# Side-chain replacements in a nanobody against a Micromonospora cell wall-binding protein

The target was a cell wall-binding protein from Micromonospora, possibly a single domain of it: MSGVSLTLHAMTTWLYAYDGGKPFAWTSDGRDYWIVGGSTWWARRDGKWLYSPRGRVVGYFDGQTVYDSDTHRPAYFVG

The starting binder was a 126-residue nanobody: QVQLVESGGGLVQAGGSLRLSCAVSGRTSDVNAVGWFRQAPGKEREFVAGIFWSSGKTYVADSAKGRFTISRDNAKNSVYLQMDSLKPEDTALYYCAASVASRRTIRTNEDYYNYWGQGTQVTVSS

Here is the predicted structure of the unmutated complex.
């Protein structure tokens, strides 16, 4: 039993689709984000940047909003 | 979640045709788009064609325009890639992939696709 595990479970952060508000991803450690409904790894956060499992930037945070890295339009928001 | 299984690959002579199938299962209501990608030995995986799950609107890469057609069978939750006028340079492992993020355009960068099949081999002999 790890004290680190208990601390991480105290906070779950959700990302919702900017259009329509559908839940998209979640994180319990602020670093790794998982697609809602399973254990599929979506992205890893480093600073403001979100990196795909292949290491490409797919999004970035500015405040409570995640922007699409290609279009620079809001894609998700923190809920 | 979402599972994808490709089939229909094989060996074909240049100028011939093949139809690839992608069976989509699981939480299919979550699917935004399905894309076909291909990877030849020693090359980066590249986008071939994509289709929006609900609307059926399509986008085909320049290298495949006029030769490849992507379509969807709503009743069977399947996506097809009809490949005509095949060339030796079309030889590759072909993958179907699904994006579940709500997007207004078909994305050609593979990192926007969240679920992937295992691939089906297409070999075009000269």

The target site combined strand residues, including F24, I35, W42, V58, D68 and Y76, with loop residues such as K22, T40, S52, R54, R56 and D70. Numbering runs sequentially along each chain rather than by an antibody scheme. All structures and binding effects here were computed, and would need experiments to confirm them.

Each trial made replacements in the binder and was compared with the parent sequence, meaning the best design up to that point. The first parent had no reliable placement on the target.

## Trial 1

For S29N+R103K+R107Y+N109D, predicted binding worsened. These replacements, one in CDR1 and the rest in CDR3, made the loops less positive. Neither parent nor variant docked convincingly, so no contacts explained the difference, and the parent was kept.

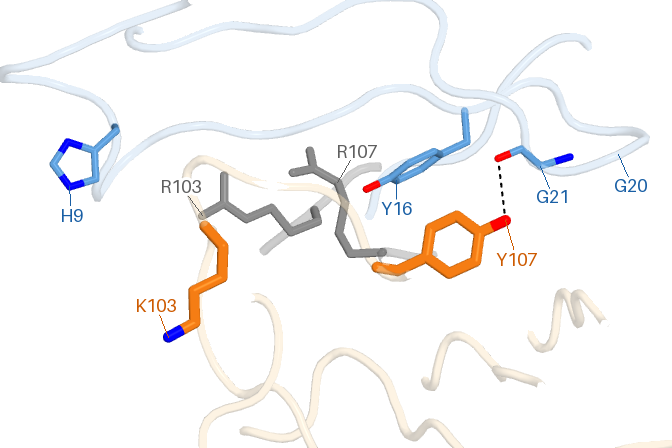
R103K and R107Y near target H9, Y16, G20 and G21, with the old binder laid onto the new pose, old side chains in gray, new ones in orange and target residues in blue. Only one of the repeated predictions is pictured each time, with dashes for its possible hydrogen bonds; the text counts only contacts that most of the models share.

## Trial 2

With R27S+V100T+D111E+Y112W, the binder's modelled hold on the target loosened. The set removed a CDR1 charge, added a hydroxyl in CDR3 and enlarged two other CDR3 side chains. Again there was no dependable interface to interpret, and the starting sequence remained the parent.

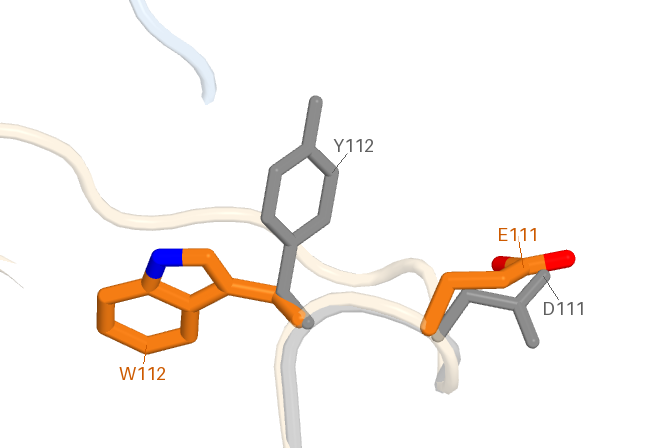
Y112W and D111E, with the old binder laid onto the new pose and no target residue close enough to draw.

## Trial 3

The binder with F52S+R104T+N109Y+N114Q was predicted to outbind the parent sequence, and replaced it. A defined interface now appeared. In CDR3, Y109 lay against target R56, a pairing that suits an aromatic ring and an arginine, while Q114 rested on target I35. The binder's new S52 in CDR2 and T104 in CDR3 made no lasting contact. The direct contacts were plausible contributors, but no single replacement could be credited.

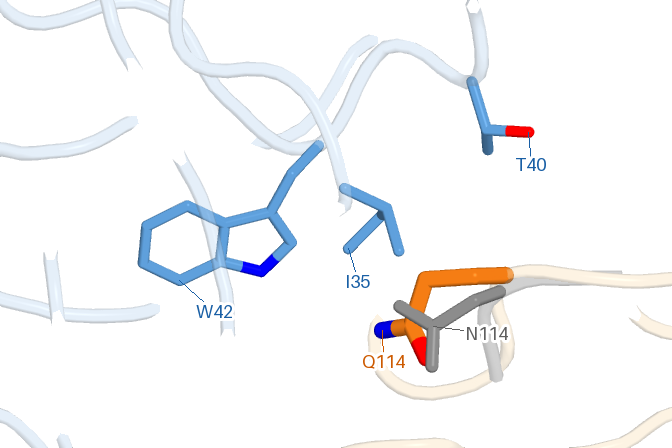
N114Q with target I35, T40 and W42.

## Trial 4

The predicted verdict on S29F+D30Y+T105G+Q114N was weaker binding, and the set was dropped. In the parent, binder S29 had hydrogen-bonded through the backbone to target K22, D30 had formed a salt bridge with that lysine, and Q114 had touched target I35. Binder T105 had no steady partner. The variant lost its defined placement. Removing the acid or shortening Q114 could have been responsible, as could a more flexible loop with glycine at 105.

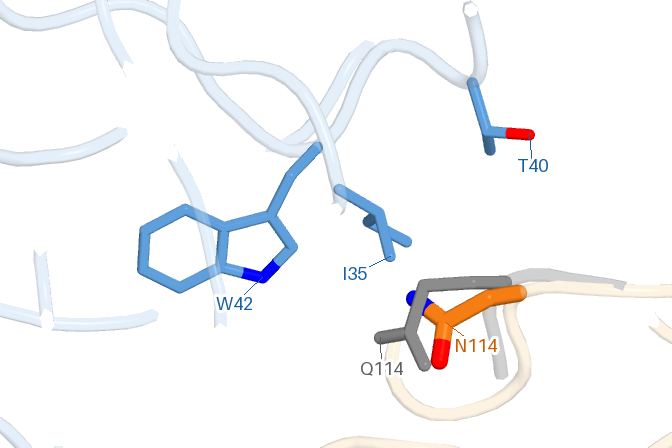
Q114N with target I35, T40 and W42.

## Trial 5

For Y115S alone, computed binding worsened. The tyrosine, at the end of CDR3, had leaned on target T40, whereas serine made no persistent contact. A hydroxyl on so short a side chain apparently could not substitute for the ring's reach and surface, and Y115 was retained.

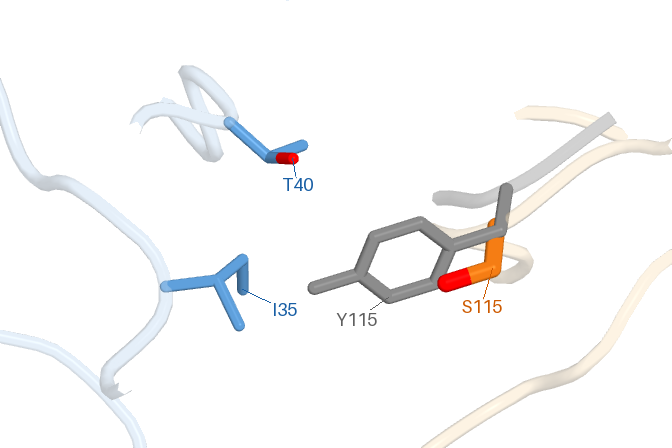
Y115S with target I35 and T40.

## Trial 6

With E110Y in CDR3, the binder's grip was expected to loosen. The glutamate had both lain along target R54 and formed a salt bridge with it, and the variant could no longer be placed with confidence. Tyrosine can stack on arginine but cannot balance its charge, which suggested that the acid mattered here. E110 stayed.

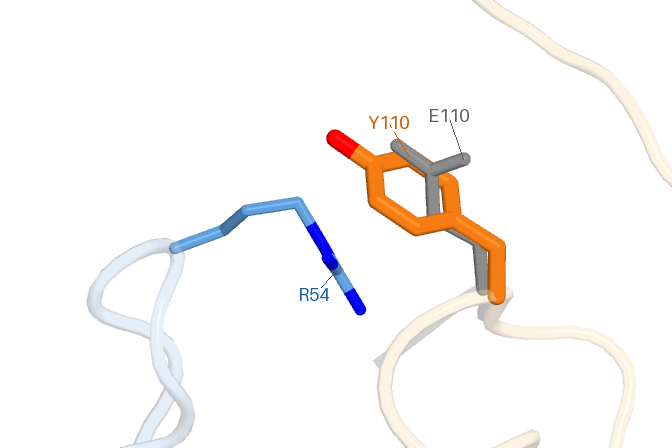
E110Y with target R54.

## Trial 7

The binder with S29D roughly matched the parent sequence in predicted binding. The backbone hydrogen bond from this CDR1 position to target K22 survived, as a main-chain interaction often can, and the new acid formed no salt bridge with the lysine. The replacement was not carried forward.

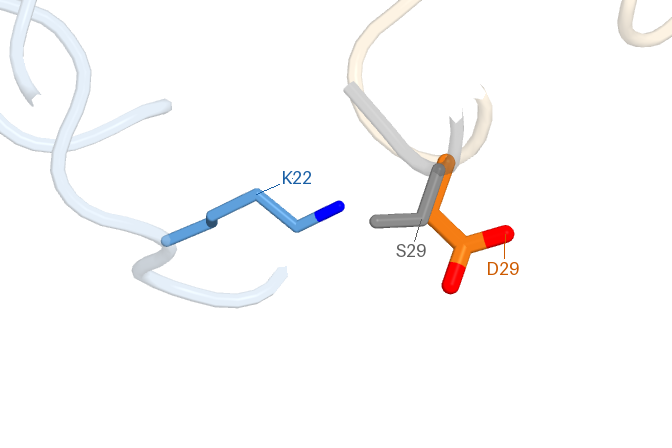
S29D with target K22.

## Trial 8

The computed verdict on Y115M was essentially no change. Methionine kept the tyrosine's contact with target T40 and also reached target I35. Taken with the serine result, this suggested that the position needed a sizeable side chain with nonpolar surface, though not necessarily a ring. The parent kept its tyrosine.

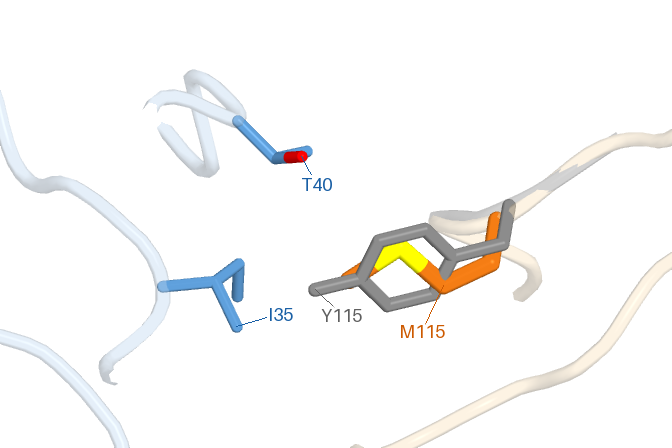
Y115M with target I35 and T40.

## Trial 9

For R27V+S102N+D111E+Y115W, predicted binding worsened sharply, and the set was discarded. Binder R27 had only grazed target V36 and G37, but the other positions were more engaged. S102 had hydrogen-bonded to the backbone of target A75, D111 had hydrogen-bonded to target S52 while lying against it and R56, and Y115 had rested on target T40. The variant had no settled position. A longer acid or a bulkier ring may have fitted poorly, but the effects could not be separated.

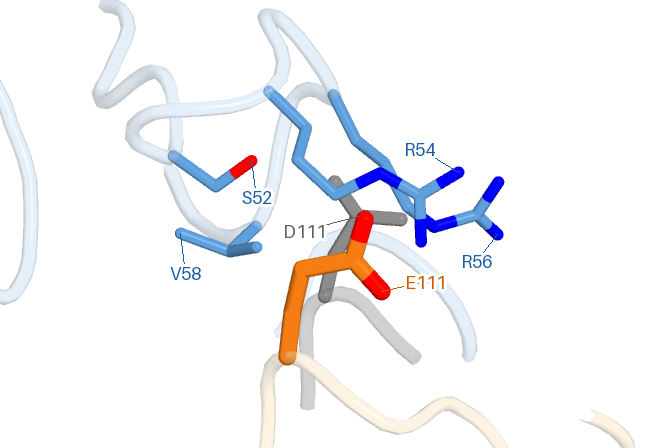
D111E with target S52, R54, R56 and V58.

## Trial 10

With R27N+R103F+Y112F+Y115L, the modelled hold loosened, and the parent stood. Binder R103 had sat near target R73, so removing its charge might have relieved a repulsion. However, binder Y112 had contacted target V58 and D70 and hydrogen-bonded to S69 and D70, and phenylalanine lacks its hydroxyl. The light contact of R27 and the packing of Y115 on target T40 were also at stake. With no trustworthy pose for the variant, the cause remained open.

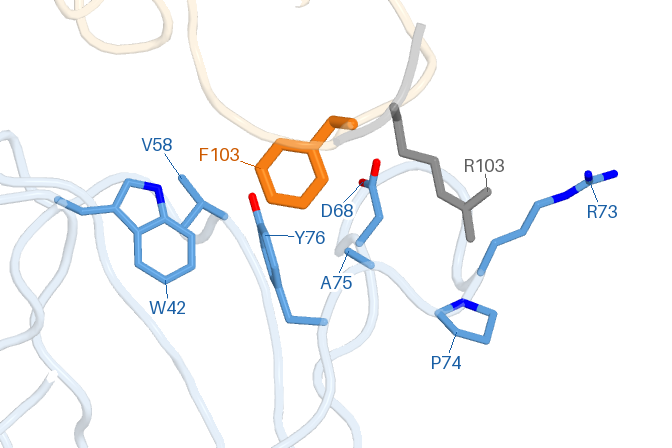
R103F with target residues including W42, V58, D68, R73 and Y76.

## Trial 11

The binder with S102Y was predicted to outbind the parent sequence, and became the new parent. This CDR3 position traded a hydrogen bond to the backbone of target A75 for packing against the same residue. Elsewhere, binder D111 gained a salt bridge with target R56, while binder Q1 lost its contacts with target G38 and T40, and S29 lost its bond to target K22. The larger side chain seemed to reseat the binder in favor of CDR3.

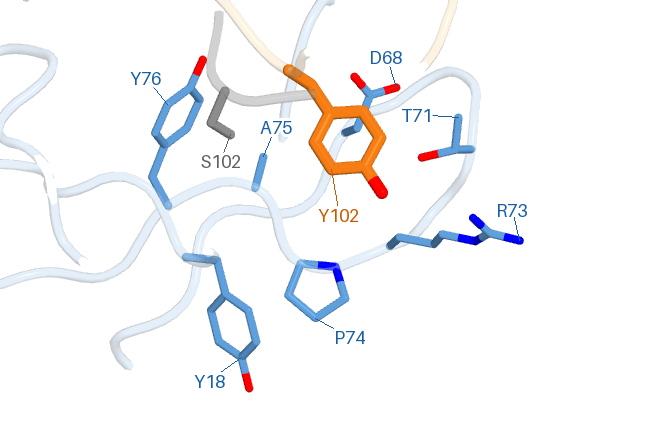
S102Y with target residues including D68, R73, A75 and Y76.

## Trial 12

The predicted verdict on S99N was much stronger binding, and it was carried forward. Neither serine nor asparagine at this CDR3 position touched the target consistently, so direct contact did not explain the gain.

The changes lay around it. Binder A101 gained a backbone hydrogen bond to target Y76, Y102 left target A75 and hydrogen-bonded to W42, and Y115 reached target I35. A salt bridge from binder R103 to target D19 disappeared, as did the bond from Y112 to target S69. Asparagine may have favored a loop shape that fitted the target's aromatic residues better.

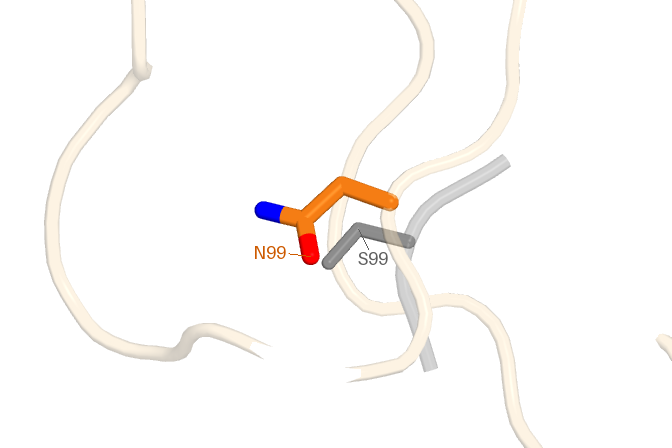
S99N, with no target residue close enough to draw.

## Trial 13

For D111N, computed binding worsened greatly. The aspartate had nestled against target S52, R54 and R56, with a hydrogen bond to the serine and a salt bridge to R56. Asparagine is nearly the same shape and can still form hydrogen bonds, yet the variant had no convincing placement. This pointed strongly to a need for negative charge beside the arginines, and D111 was kept.

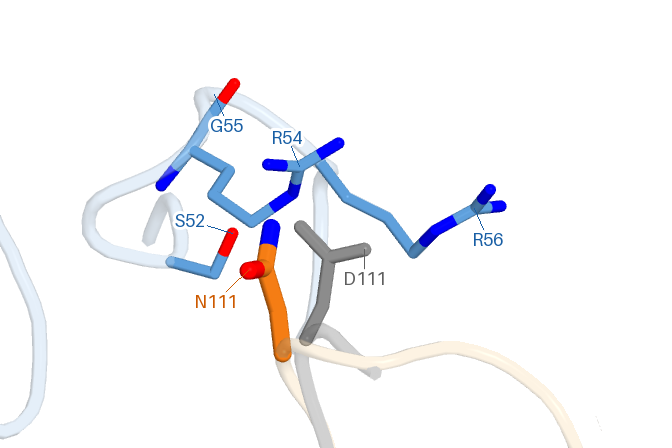
D111N with target S52, R54, G55 and R56, the variant laid onto the earlier design's pose.

## Trial 14

With S29R, the binder's predicted hold stayed about the same. By now the serine only brushed target K22, and arginine found no regular partner. Since both an acid and a base had been tolerated singly, this CDR1 side chain appeared peripheral. The parent was unchanged.

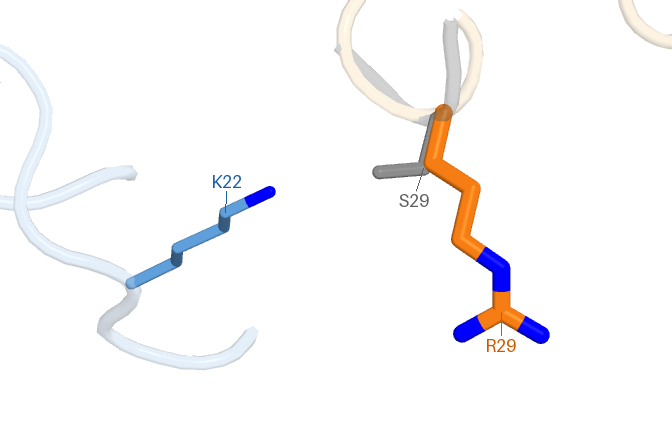
S29R with target K22.

## Trial 15

The binder with Y115D was predicted to underperform the parent sequence, and was set aside. Tyrosine had covered target I35 and T40 and hydrogen-bonded to the threonine, whereas aspartate scarcely reached T40. Like serine, it was probably too short and too polar for a surface that methionine had been able to cover.

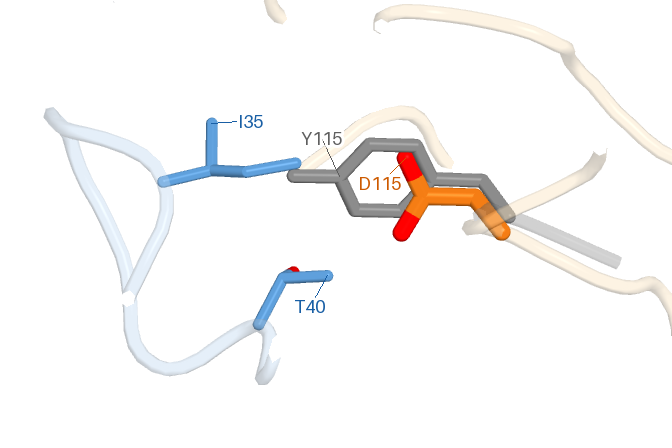
Y115D with target I35 and T40.

## Trial 16

The modelled verdict on Y112D was much weaker binding, so the tyrosine stayed. Its ring had lain across target R56 and V58, with a hydrogen bond to target D70. Aspartate exchanged these for a salt bridge with R56. Meanwhile binder D111 stopped packing against R56, Y115 slipped off target I35, and binder R107 came close to the like-charged R56. The new ion pair evidently did not make up for the lost ring and its disturbed neighbors.

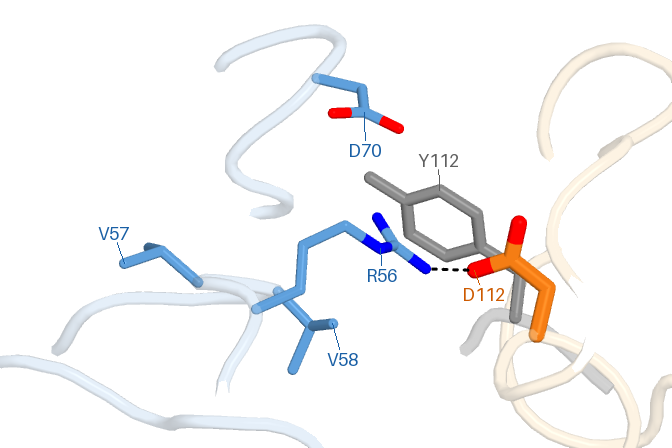
Y112D with target R56, V57, V58 and D70.

## Trial 17

For A101V, predicted binding worsened severely, and the alanine was retained. Its methyl group had sat against target F24 and W42, with its backbone hydrogen-bonded to target Y76. With valine the binder no longer docked reliably. The likeliest reading was a tight fit in which a branched side chain crowded the rings or displaced the backbone.

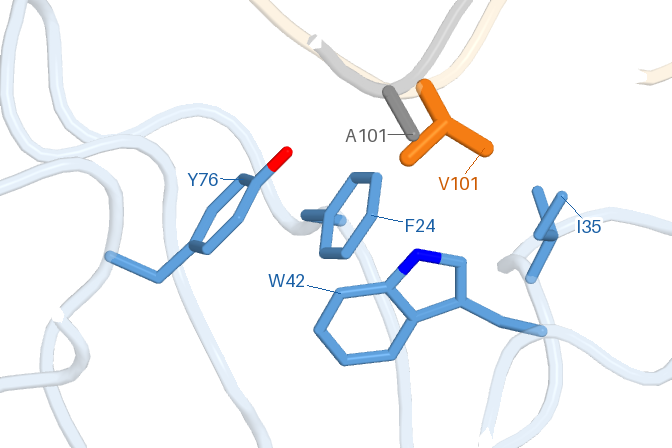
A101V with target F24, I35, W42 and Y76.

## The best design and what the target favors

The best design came from trial 12 and carried F52S+S99N+S102Y+R104T+N109Y+N114Q. It had a confidently modelled interface and was predicted to bind far better than the start: QVQLVESGGGLVQAGGSLRLSCAVSGRTSDVNAVGWFRQAPGKEREFVAGISWSSGKTYVADSAKGRFTISRDNAKNSVYLQMDSLKPEDTALYYCAANVAYRTTIRTYEDYYQYWGQGTQVTVSS

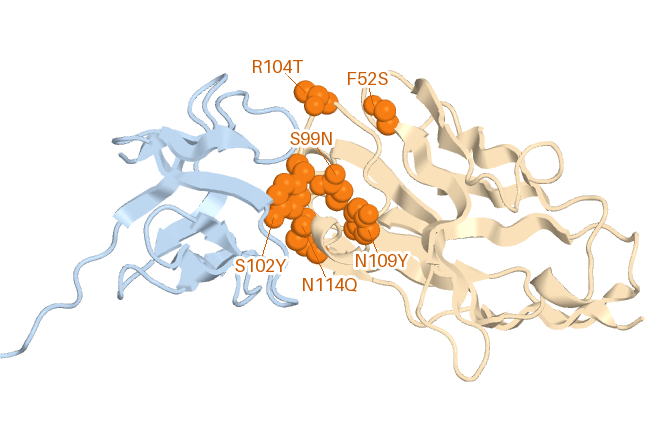
The whole final complex, with the target in pale blue, the binder in pale orange and side chains that differ from the start as orange spheres.

The predictions favored an interface carried mainly by CDR3. At the target's basic loop, they called for acids at binder positions 110 and 111, facing R54 and R56, and a tyrosine at 112 spanning target R56 and V58 and bonding to D70. At the target's aromatic patch, they favored a small alanine at 101 against F24 and W42, and a tyrosine at 102 against W42 and V58. Over target I35 and T40, position 115 needed length and nonpolar surface, which tyrosine or methionine supplied. Asparagine at 99 was strongly favored, apparently through an indirect effect.

Other contacts supported the model but were never tested singly. Binder Y109 lay on target R56, Q114 on I35 and Q1 by V36 and G37, while binder R107 paired with target D68 and D70, and binder D30 with target K22. Position 29 tolerated either charge.

The predictions argued against neutralizing the acids at 110 and 111, enlarging 101 to valine, putting short polar side chains at 115, or giving up the ring at 112 for a salt bridge.